The target is Cro, from Enterobacteriaceae.

Target sequence: MMTFTLKDYASQVGQVRAGERLGVTQIAISKAVRSGRNIVVHVTDDGKVSAYESKPFPAKAKKNKSVKSIHSNSGSGV

Starting nanobody, numbered sequentially: QVQLVESGGGLVQAGGSLRLSCAASGSISAILVEGWYRQAPGKQRELVATIAFNGKIEYADSVKGRFTISRDNAKNTVYLQMNSLKPEDTAVYYCRHLGYVGNDLGPYWGQGTQVTVSS

Predicted complex (target, then binder):
């Protein structure tokens, strides 16, 4: 399993491809990269792609008060 | 489609050197990781060396300090310089690319090249 920053991954494969592999829009990729969010992309040897975000502890984000993850509907189709 | 063309394998005496080359042909649109793997008779295929698009390089402990992976971006070719070869290095060496062809991200493998190190 290899890891890359979202910025490097999206720069290499394009933001549309990054979005398609991660199940988000190209706009969401663009926003995440520009805001400097600490997102790491995991790529398996068979080409499965996932991403995880690191946040400082303690978190200061009241606007992210629910800590509603991108995978809030994980295990269901969307 | 994509073809990986390997060259440079052969028979060599212990202590000798070989350089393997892997040229990719076809429509790879974005490369993430390139590397070399090997499989000796009766053993599982093992990683030898990888180089990522961001320049990160990894080696198996058994080859560290003796083997060097490199990339020539102008030729779209990956090399494995193998120095101080030992009989234990005898194996089929496979080139592997992890990259996109169209919208499919999958590993692509070469056919393999035999390296035989005589004692």
């Amino acid at each position: 399993m290899m890891t890359f920053t979202l910025k490097d991954y999206a720069s290499q494969v394009g933001q549309v491809r990054a979005g398609e592999r991660l199940g988000v829009t190209q706009i969401a990729i663009s926003k995440a990269v520009r805001s400097g969010r600490n997102i790491v992309v995991h790529v398996t040897d068979d080409g499965k792609v996932s991403a995880y975000e690191s946040k400082p502890f303690p978190a200061k984000a009241k606007k992210n008060k629910s800590v509603k993850s991108i995978h809030s509907n994980s295990g269901s189709g969307v | 489609q994509v073809q990986l063309v390997e060259s440079g394998g052969g028979l060599v005496q212990a202590g000798g050197s070989l350089r393997l080359s892997c040229a990719a042909s076809g429509s790879i649109s974005a490369i993430l990781v390139e590397g070399w793997y090997r499989q000796a008779p009766g053993k599982q295929r093992e990683l030898v060396a990888t180089i990522a698009f961001n320049g990160k390089i990894e080696y198996a402990d058994s080859v560290k300090g003796r083997f060097t992976i490199s990339r020539d971006n102008a030729k779209n070719t990956v090399y494995l310089q193998m120095n101080s070869l030992k009989p234990e290095d005898t194996a089929v060496y496979y080139c592997r690319h992890l990259g996109y062809v169209g919208n499919d991200l999958g590993p692509y493998w070469g056919q393999g090249t035999q390296v035989t190190v005589s004692s």

The structures here are modeled, so every effect on binding is a prediction, not a measurement.

## Leu98 in CDR3

The binder's Leu98 only grazes target Met2, Val43, Thr44 and Asp45. Does the p.Leu98Tyr mutant hold the target more tightly?

Seemingly not; its predicted grip loosens. Tyrosine packs against Met2 and Val43 and hydrogen-bonds to the Thr44 and Gly47 backbones. However, binder Ser29, Leu32 and Asn103 lose contacts, suggesting that the ring displaces the loops.

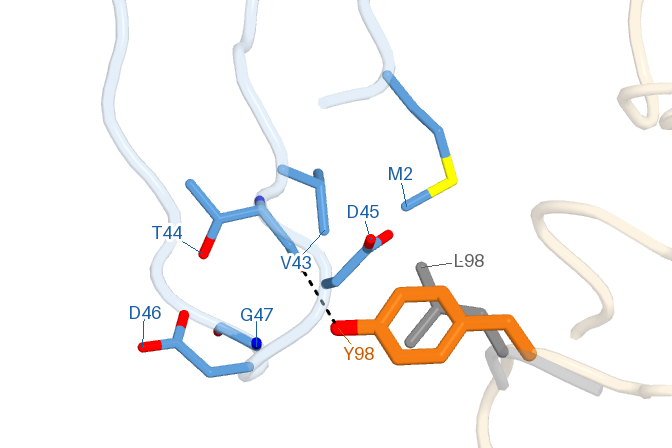
p.Leu98Tyr near target Met2 and Val43 through Gly47, with the old side chain gray, the new one orange and target residues blue. Throughout, dashed lines are the polar contacts of just the one model drawn; the description keeps to bonds found in a majority of the models.

## Pro107 in CDR3

The binder's Pro107 rests on target Asp46. Does p.Pro107Thr improve recognition?

No, predicted recognition worsens. Threonine hydrogen-bonds to the Asp45 backbone, which may not make up for losing both the packing and binder Ser29's bond to target Arg17.

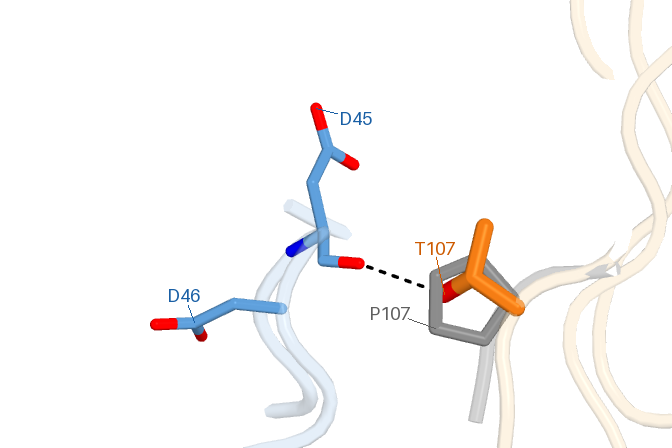
p.Pro107Thr beside target Asp45 and Asp46.

## Tyr100 in CDR3

The binder's Tyr100 hydrogen-bonds to target Tyr9 and lies against Val13, Arg17 and Arg21. Is p.Tyr100Phe harmful or helpful?

Helpful, by prediction, and this mutant becomes the parent. Phenylalanine keeps the packing without the hydrogen bond. The hydroxyl may have cost more to strip of water than its bond repaid.

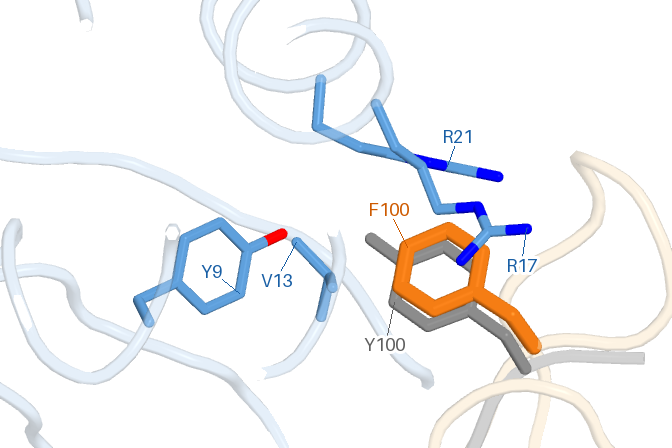
p.Tyr100Phe among target Tyr9, Val13, Arg17 and Arg21.

## Val33 in CDR1

The binder's Val33 touches target Met2. Does p.Val33Thr raise, lower or preserve binding?

It preserves predicted binding, and the parent stays. Threonine still meets Met2, probably because it shares valine's size and branched shape.

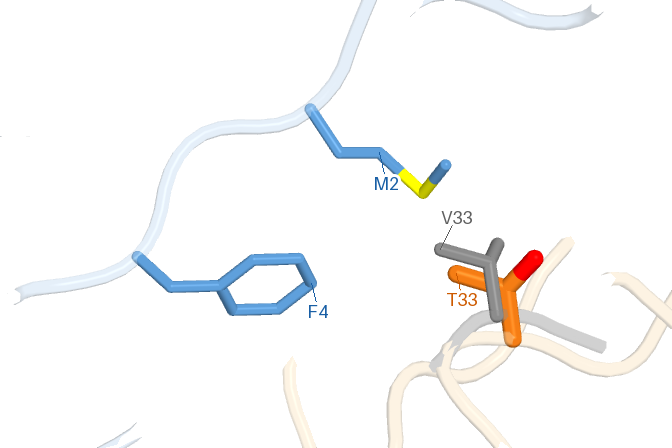
p.Val33Thr near target Met2 and Phe4.

## Leu32 in CDR1

The binder's Leu32 nestles against target Tyr9 and Val43. Is p.Leu32Trp likely to hurt the interaction?

Yes, it is predicted to hurt badly. No reliable bound arrangement emerges, perhaps because tryptophan is too bulky for this hydrophobic spot.

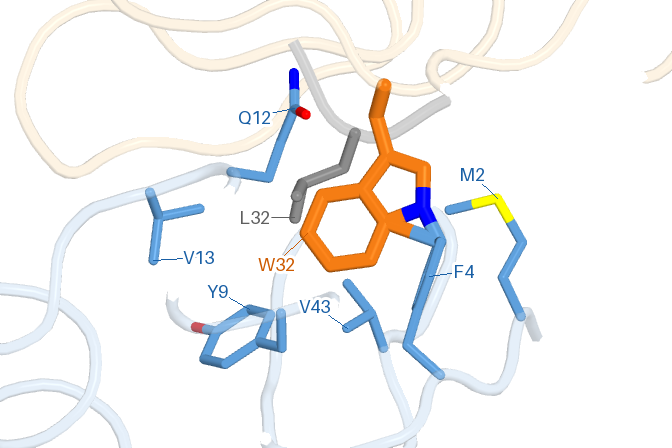
p.Leu32Trp near target Phe4, Tyr9, Val13 and Val43.

## Phe53 in CDR2

The binder's Phe53 lies against target Phe4, Asp8 and Gln12. Plainly, does p.Phe53Leu help or harm binding?

It greatly harms predicted binding. Leucine reaches the same residues and binder Leu32 gains Gln12, but binder Ser29 and Ala52 lose contacts. A flat aromatic ring may fit here better than a branched chain.

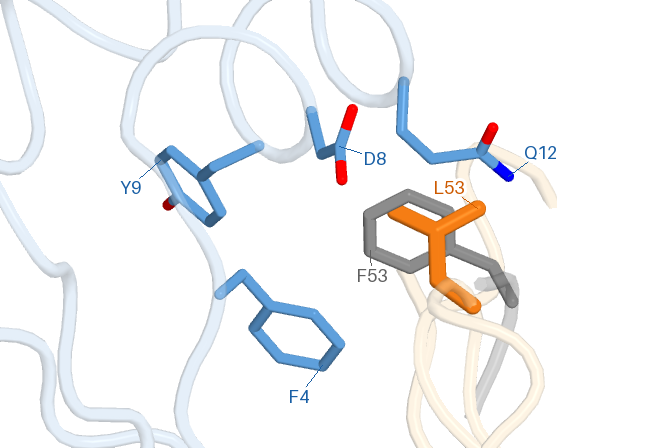
p.Phe53Leu beside target Phe4, Asp8, Tyr9 and Gln12.

## Positions 30, 53, 100 and 102

Binder Ala30 touches target Val13, Phe53 covers Phe4, Asp8 and Gln12, Phe100 meets Val13, Arg17 and Arg21, and Gly102's backbone bonds to Arg17. Does p.Ala30His + p.Phe53His + p.Phe100Leu + p.Gly102Tyr tighten the hold?

Seemingly not; the predicted hold is far weaker, with no dependable placement on the target. Replacing two well-packed phenylalanines could contribute, but no single substitution can be blamed.

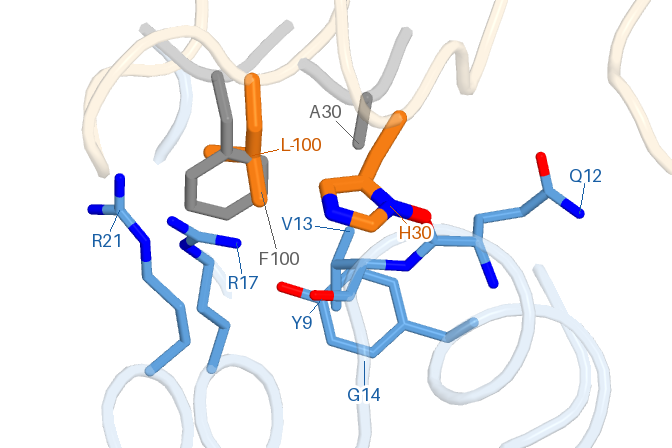
p.Phe100Leu and p.Ala30His near target Gln12, Val13, Arg17 and Arg21.

## Pro107 revisited

The parent's Pro107 leans on target Asp46. Does p.Pro107Ala improve recognition?

No; predicted recognition is essentially unaffected, and the parent stays. Alanine merely brushes Asp45, so proline's packing appears dispensable. Threonine's earlier penalty may instead reflect its branched, polar side chain.

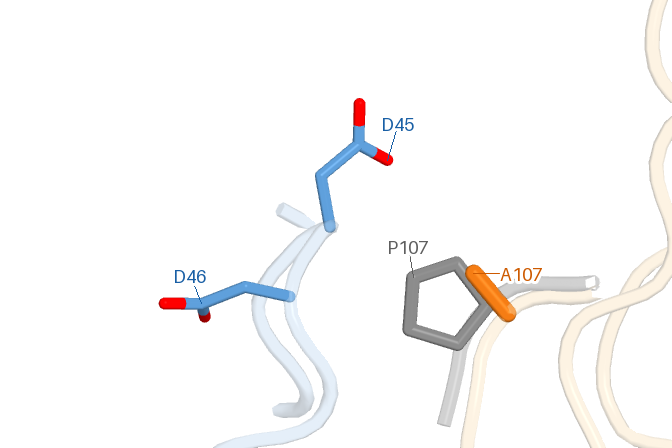
p.Pro107Ala beside target Asp45 and Asp46.

## Lys56 in CDR2

The binder's Lys56 skims target Met2 and Thr3. Is p.Lys56Phe harmful or helpful?

Neither; it is predicted to be roughly neutral and is not kept. The ring hardly reaches Met2, suggesting a peripheral position.

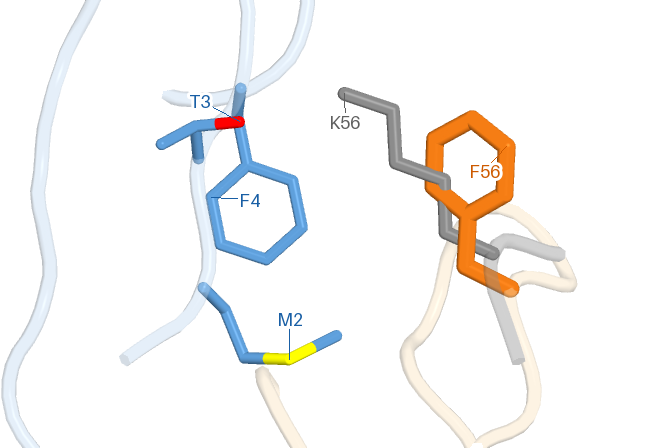
p.Lys56Phe near target Met2, Thr3 and Phe4.

## Leu105 in CDR3

The binder's Leu105 sits against target Gly47. Does p.Leu105Tyr raise, lower or preserve binding?

It raises predicted binding, giving a new parent. Tyrosine packs against Arg21 and Gly47 and hydrogen-bonds to the Gly47 backbone, and bridging these sites plausibly explains the gain. Binder Tyr37 also bonds to target Asp45, and binder Ala52 and Glu58 reach Met2, while binder Ser29, Leu32 and Asn103 lose contacts. Those same losses accompanied p.Leu98Tyr, so they cannot alone explain its decline.

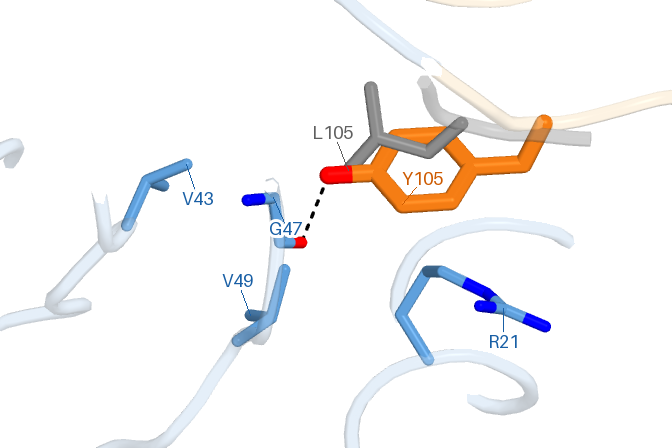
p.Leu105Tyr among target Arg21, Val43, Gly47 and Val49.

## Leu98 revisited

In this parent, Leu98 packs against target Gly47. Is p.Leu98Phe likely to hurt the interaction?

Yes, the model suggests it does. Phenylalanine touches Asp46 as well as Gly47, but binder Glu58 leaves target Met2. Like tyrosine, this ring may shift the fit unfavorably.

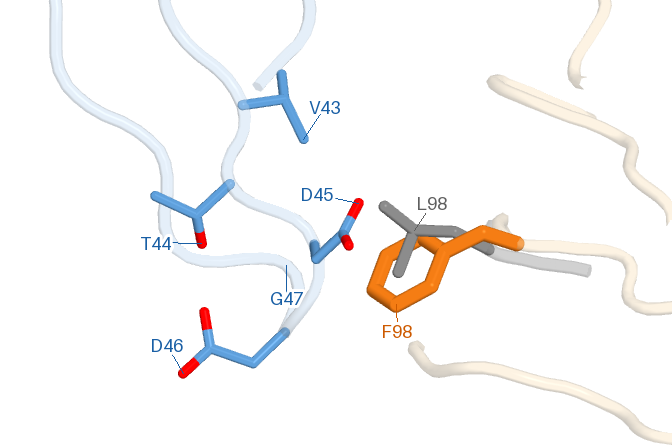
p.Leu98Phe beside target Val43 through Gly47.

## Asn54 in CDR2

The binder's Asn54 rests on target Phe4. Does p.Asn54Trp help or harm binding?

It harms predicted binding severely. Tryptophan still meets Phe4 and binder Pro107 regains Asp46, but binder Ala52 loses Met2 and Phe4, and Glu58 loses Met2. The large ring probably pushes CDR2 off the target strand.

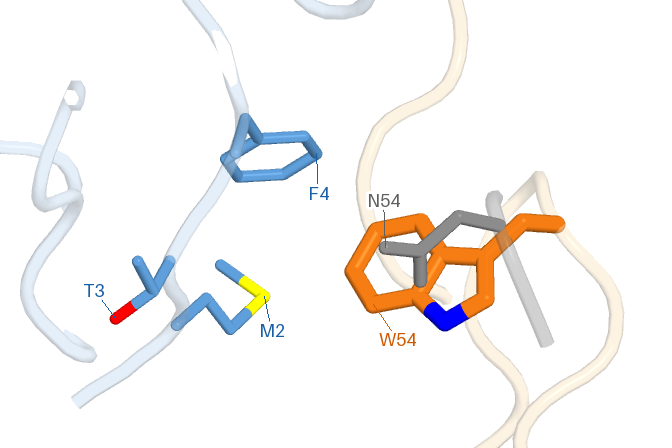
p.Asn54Trp against target Met2, Thr3 and Phe4.

## Phe53 revisited

The parent's Phe53 spans target Phe4, Asp8 and Gln12. Does the p.Phe53Glu mutant hold on more tightly?

Seemingly not; its predicted grip loosens drastically, and the model cannot place it with confidence. Glutamate removes the ring, as leucine did, and its negative charge may also repel Asp8.

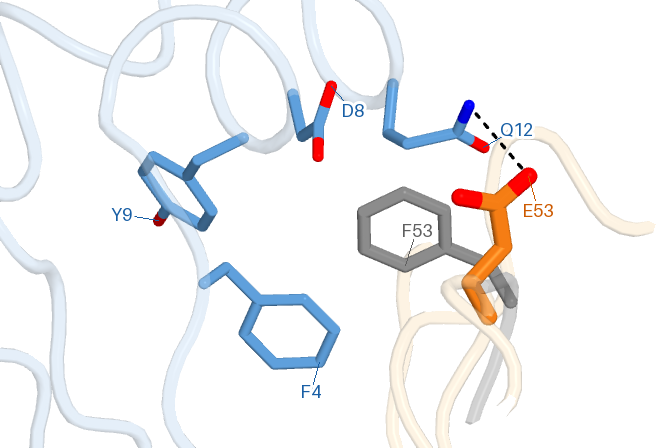
p.Phe53Glu near target Phe4, Asp8, Tyr9 and Gln12.

## Lys56 revisited

The parent's Lys56 makes only glancing contact with target Met2 and Thr3. Does p.Lys56Leu improve recognition?

No; computed recognition is much the same, so lysine stays. Leucine does pack against Met2, but contact at this edge apparently adds little.

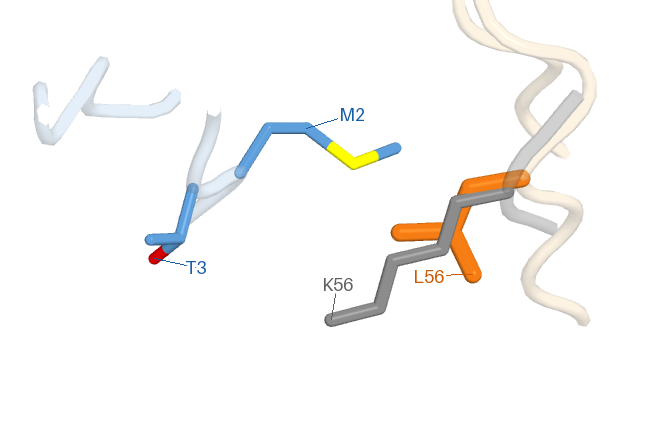
p.Lys56Leu beside target Met2 and Thr3.

## Ala30 in CDR1

The binder's Ala30 abuts target Val13. Is p.Ala30Ile harmful or helpful?

Harmful, according to the prediction. Isoleucine touches Gln12, Val13 and Arg17, so a shortage of contacts does not explain the result. It may crowd the target helix.

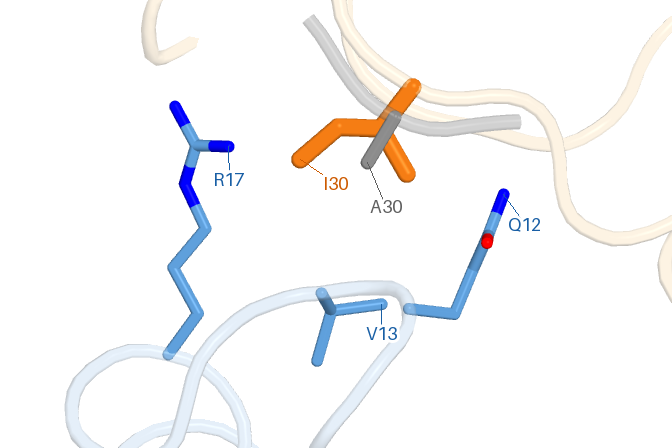
p.Ala30Ile against target Gln12, Val13 and Arg17.

## Positions 29, 53, 58 and 105

Binder Ser29 grazes target Arg17, Phe53 covers Phe4, Asp8 and Gln12, Glu58 touches Met2, and Tyr105 links Arg21 and Gly47. Does p.Ser29Leu + p.Phe53Tyr + p.Glu58Phe + p.Tyr105Phe raise, lower or preserve binding?

It sharply lowers predicted binding, leaving no trustworthy model of the complex. Adding a hydroxyl at 53 or removing the one at 105 might matter, but the four effects cannot be separated.

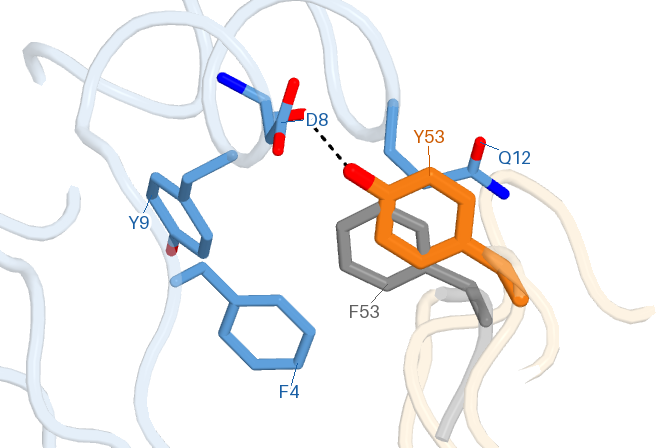
p.Phe53Tyr near target Phe4, Asp8, Tyr9 and Gln12.

## Positions 29, 33, 34 and 58

Binder Ser29 brushes target Arg17, Val33 and Glu58 touch Met2, and Glu34 has no lasting target contact. Is p.Ser29Asp + p.Val33Ile + p.Glu34Gln + p.Glu58Lys likely to hurt the interaction?

No, it is predicted to help, and all four substitutions are kept. Asp29 forms a salt bridge with Arg17, Ile33 packs against Met2, Phe4 and Val43, and Lys58 hydrogen-bonds to the Met1 backbone. Gln34 still has no steady partner. Target Asp45 loses its hydrogen bond with binder Tyr37 and its salt bridge with binder Arg96. Charge pairing and fuller hydrophobic packing may outweigh those losses, though no substitution is tested alone.

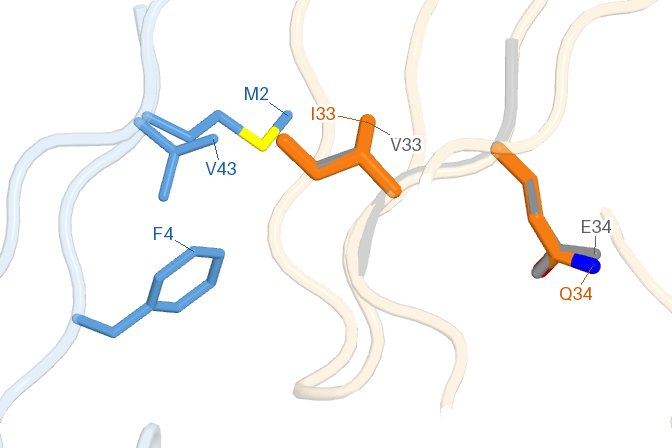
p.Val33Ile and p.Glu34Gln near target Met2, Phe4 and Val43.

## What does Cro want from a binder?

The best design carries p.Ser29Asp + p.Val33Ile + p.Glu34Gln + p.Glu58Lys + p.Tyr100Phe + p.Leu105Tyr. Its interface is confidently modeled, and its predicted binding is far better than the starting nanobody's.

Final sequence: QVQLVESGGGLVQAGGSLRLSCAASGSIDAILIQGWYRQAPGKQRELVATIAFNGKIKYADSVKGRFTISRDNAKNTVYLQMNSLKPEDTAVYYCRHLGFVGNDYGPYWGQGTQVTVSS

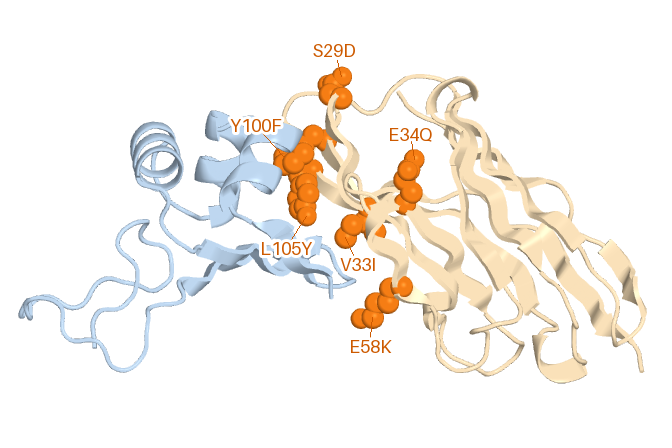
The final complex, with the target pale blue, the binder pale orange and side chains that differ from the start as orange spheres.

The predictions favor three rings on the binder: phenylalanine at 53 against target Phe4, Asp8 and Gln12, phenylalanine at 100 against Val13, Arg17 and Arg21, and tyrosine at 105 between Arg21 and Gly47. Hydrogen bonds from the binder's Ile31 and Gly102 backbones to target Gln12 and Arg17, and from Arg96 to the Asp45 backbone, support them.

The favored design also has an acid at 29 facing target Arg17, isoleucine at 33 on the Met2, Phe4 and Val43 patch, glutamine at 34 and lysine at 58, although the evidence covers these only as a group. Binder position 56 tolerates hydrophobic replacements without predicted gain, and 107 accepts alanine better than threonine.

Above all, the predictions favor keeping Phe53 and avoiding extra bulk at binder Ala30, Leu32, Asn54 and Leu98, where larger side chains fare worse even when they touch more of the target.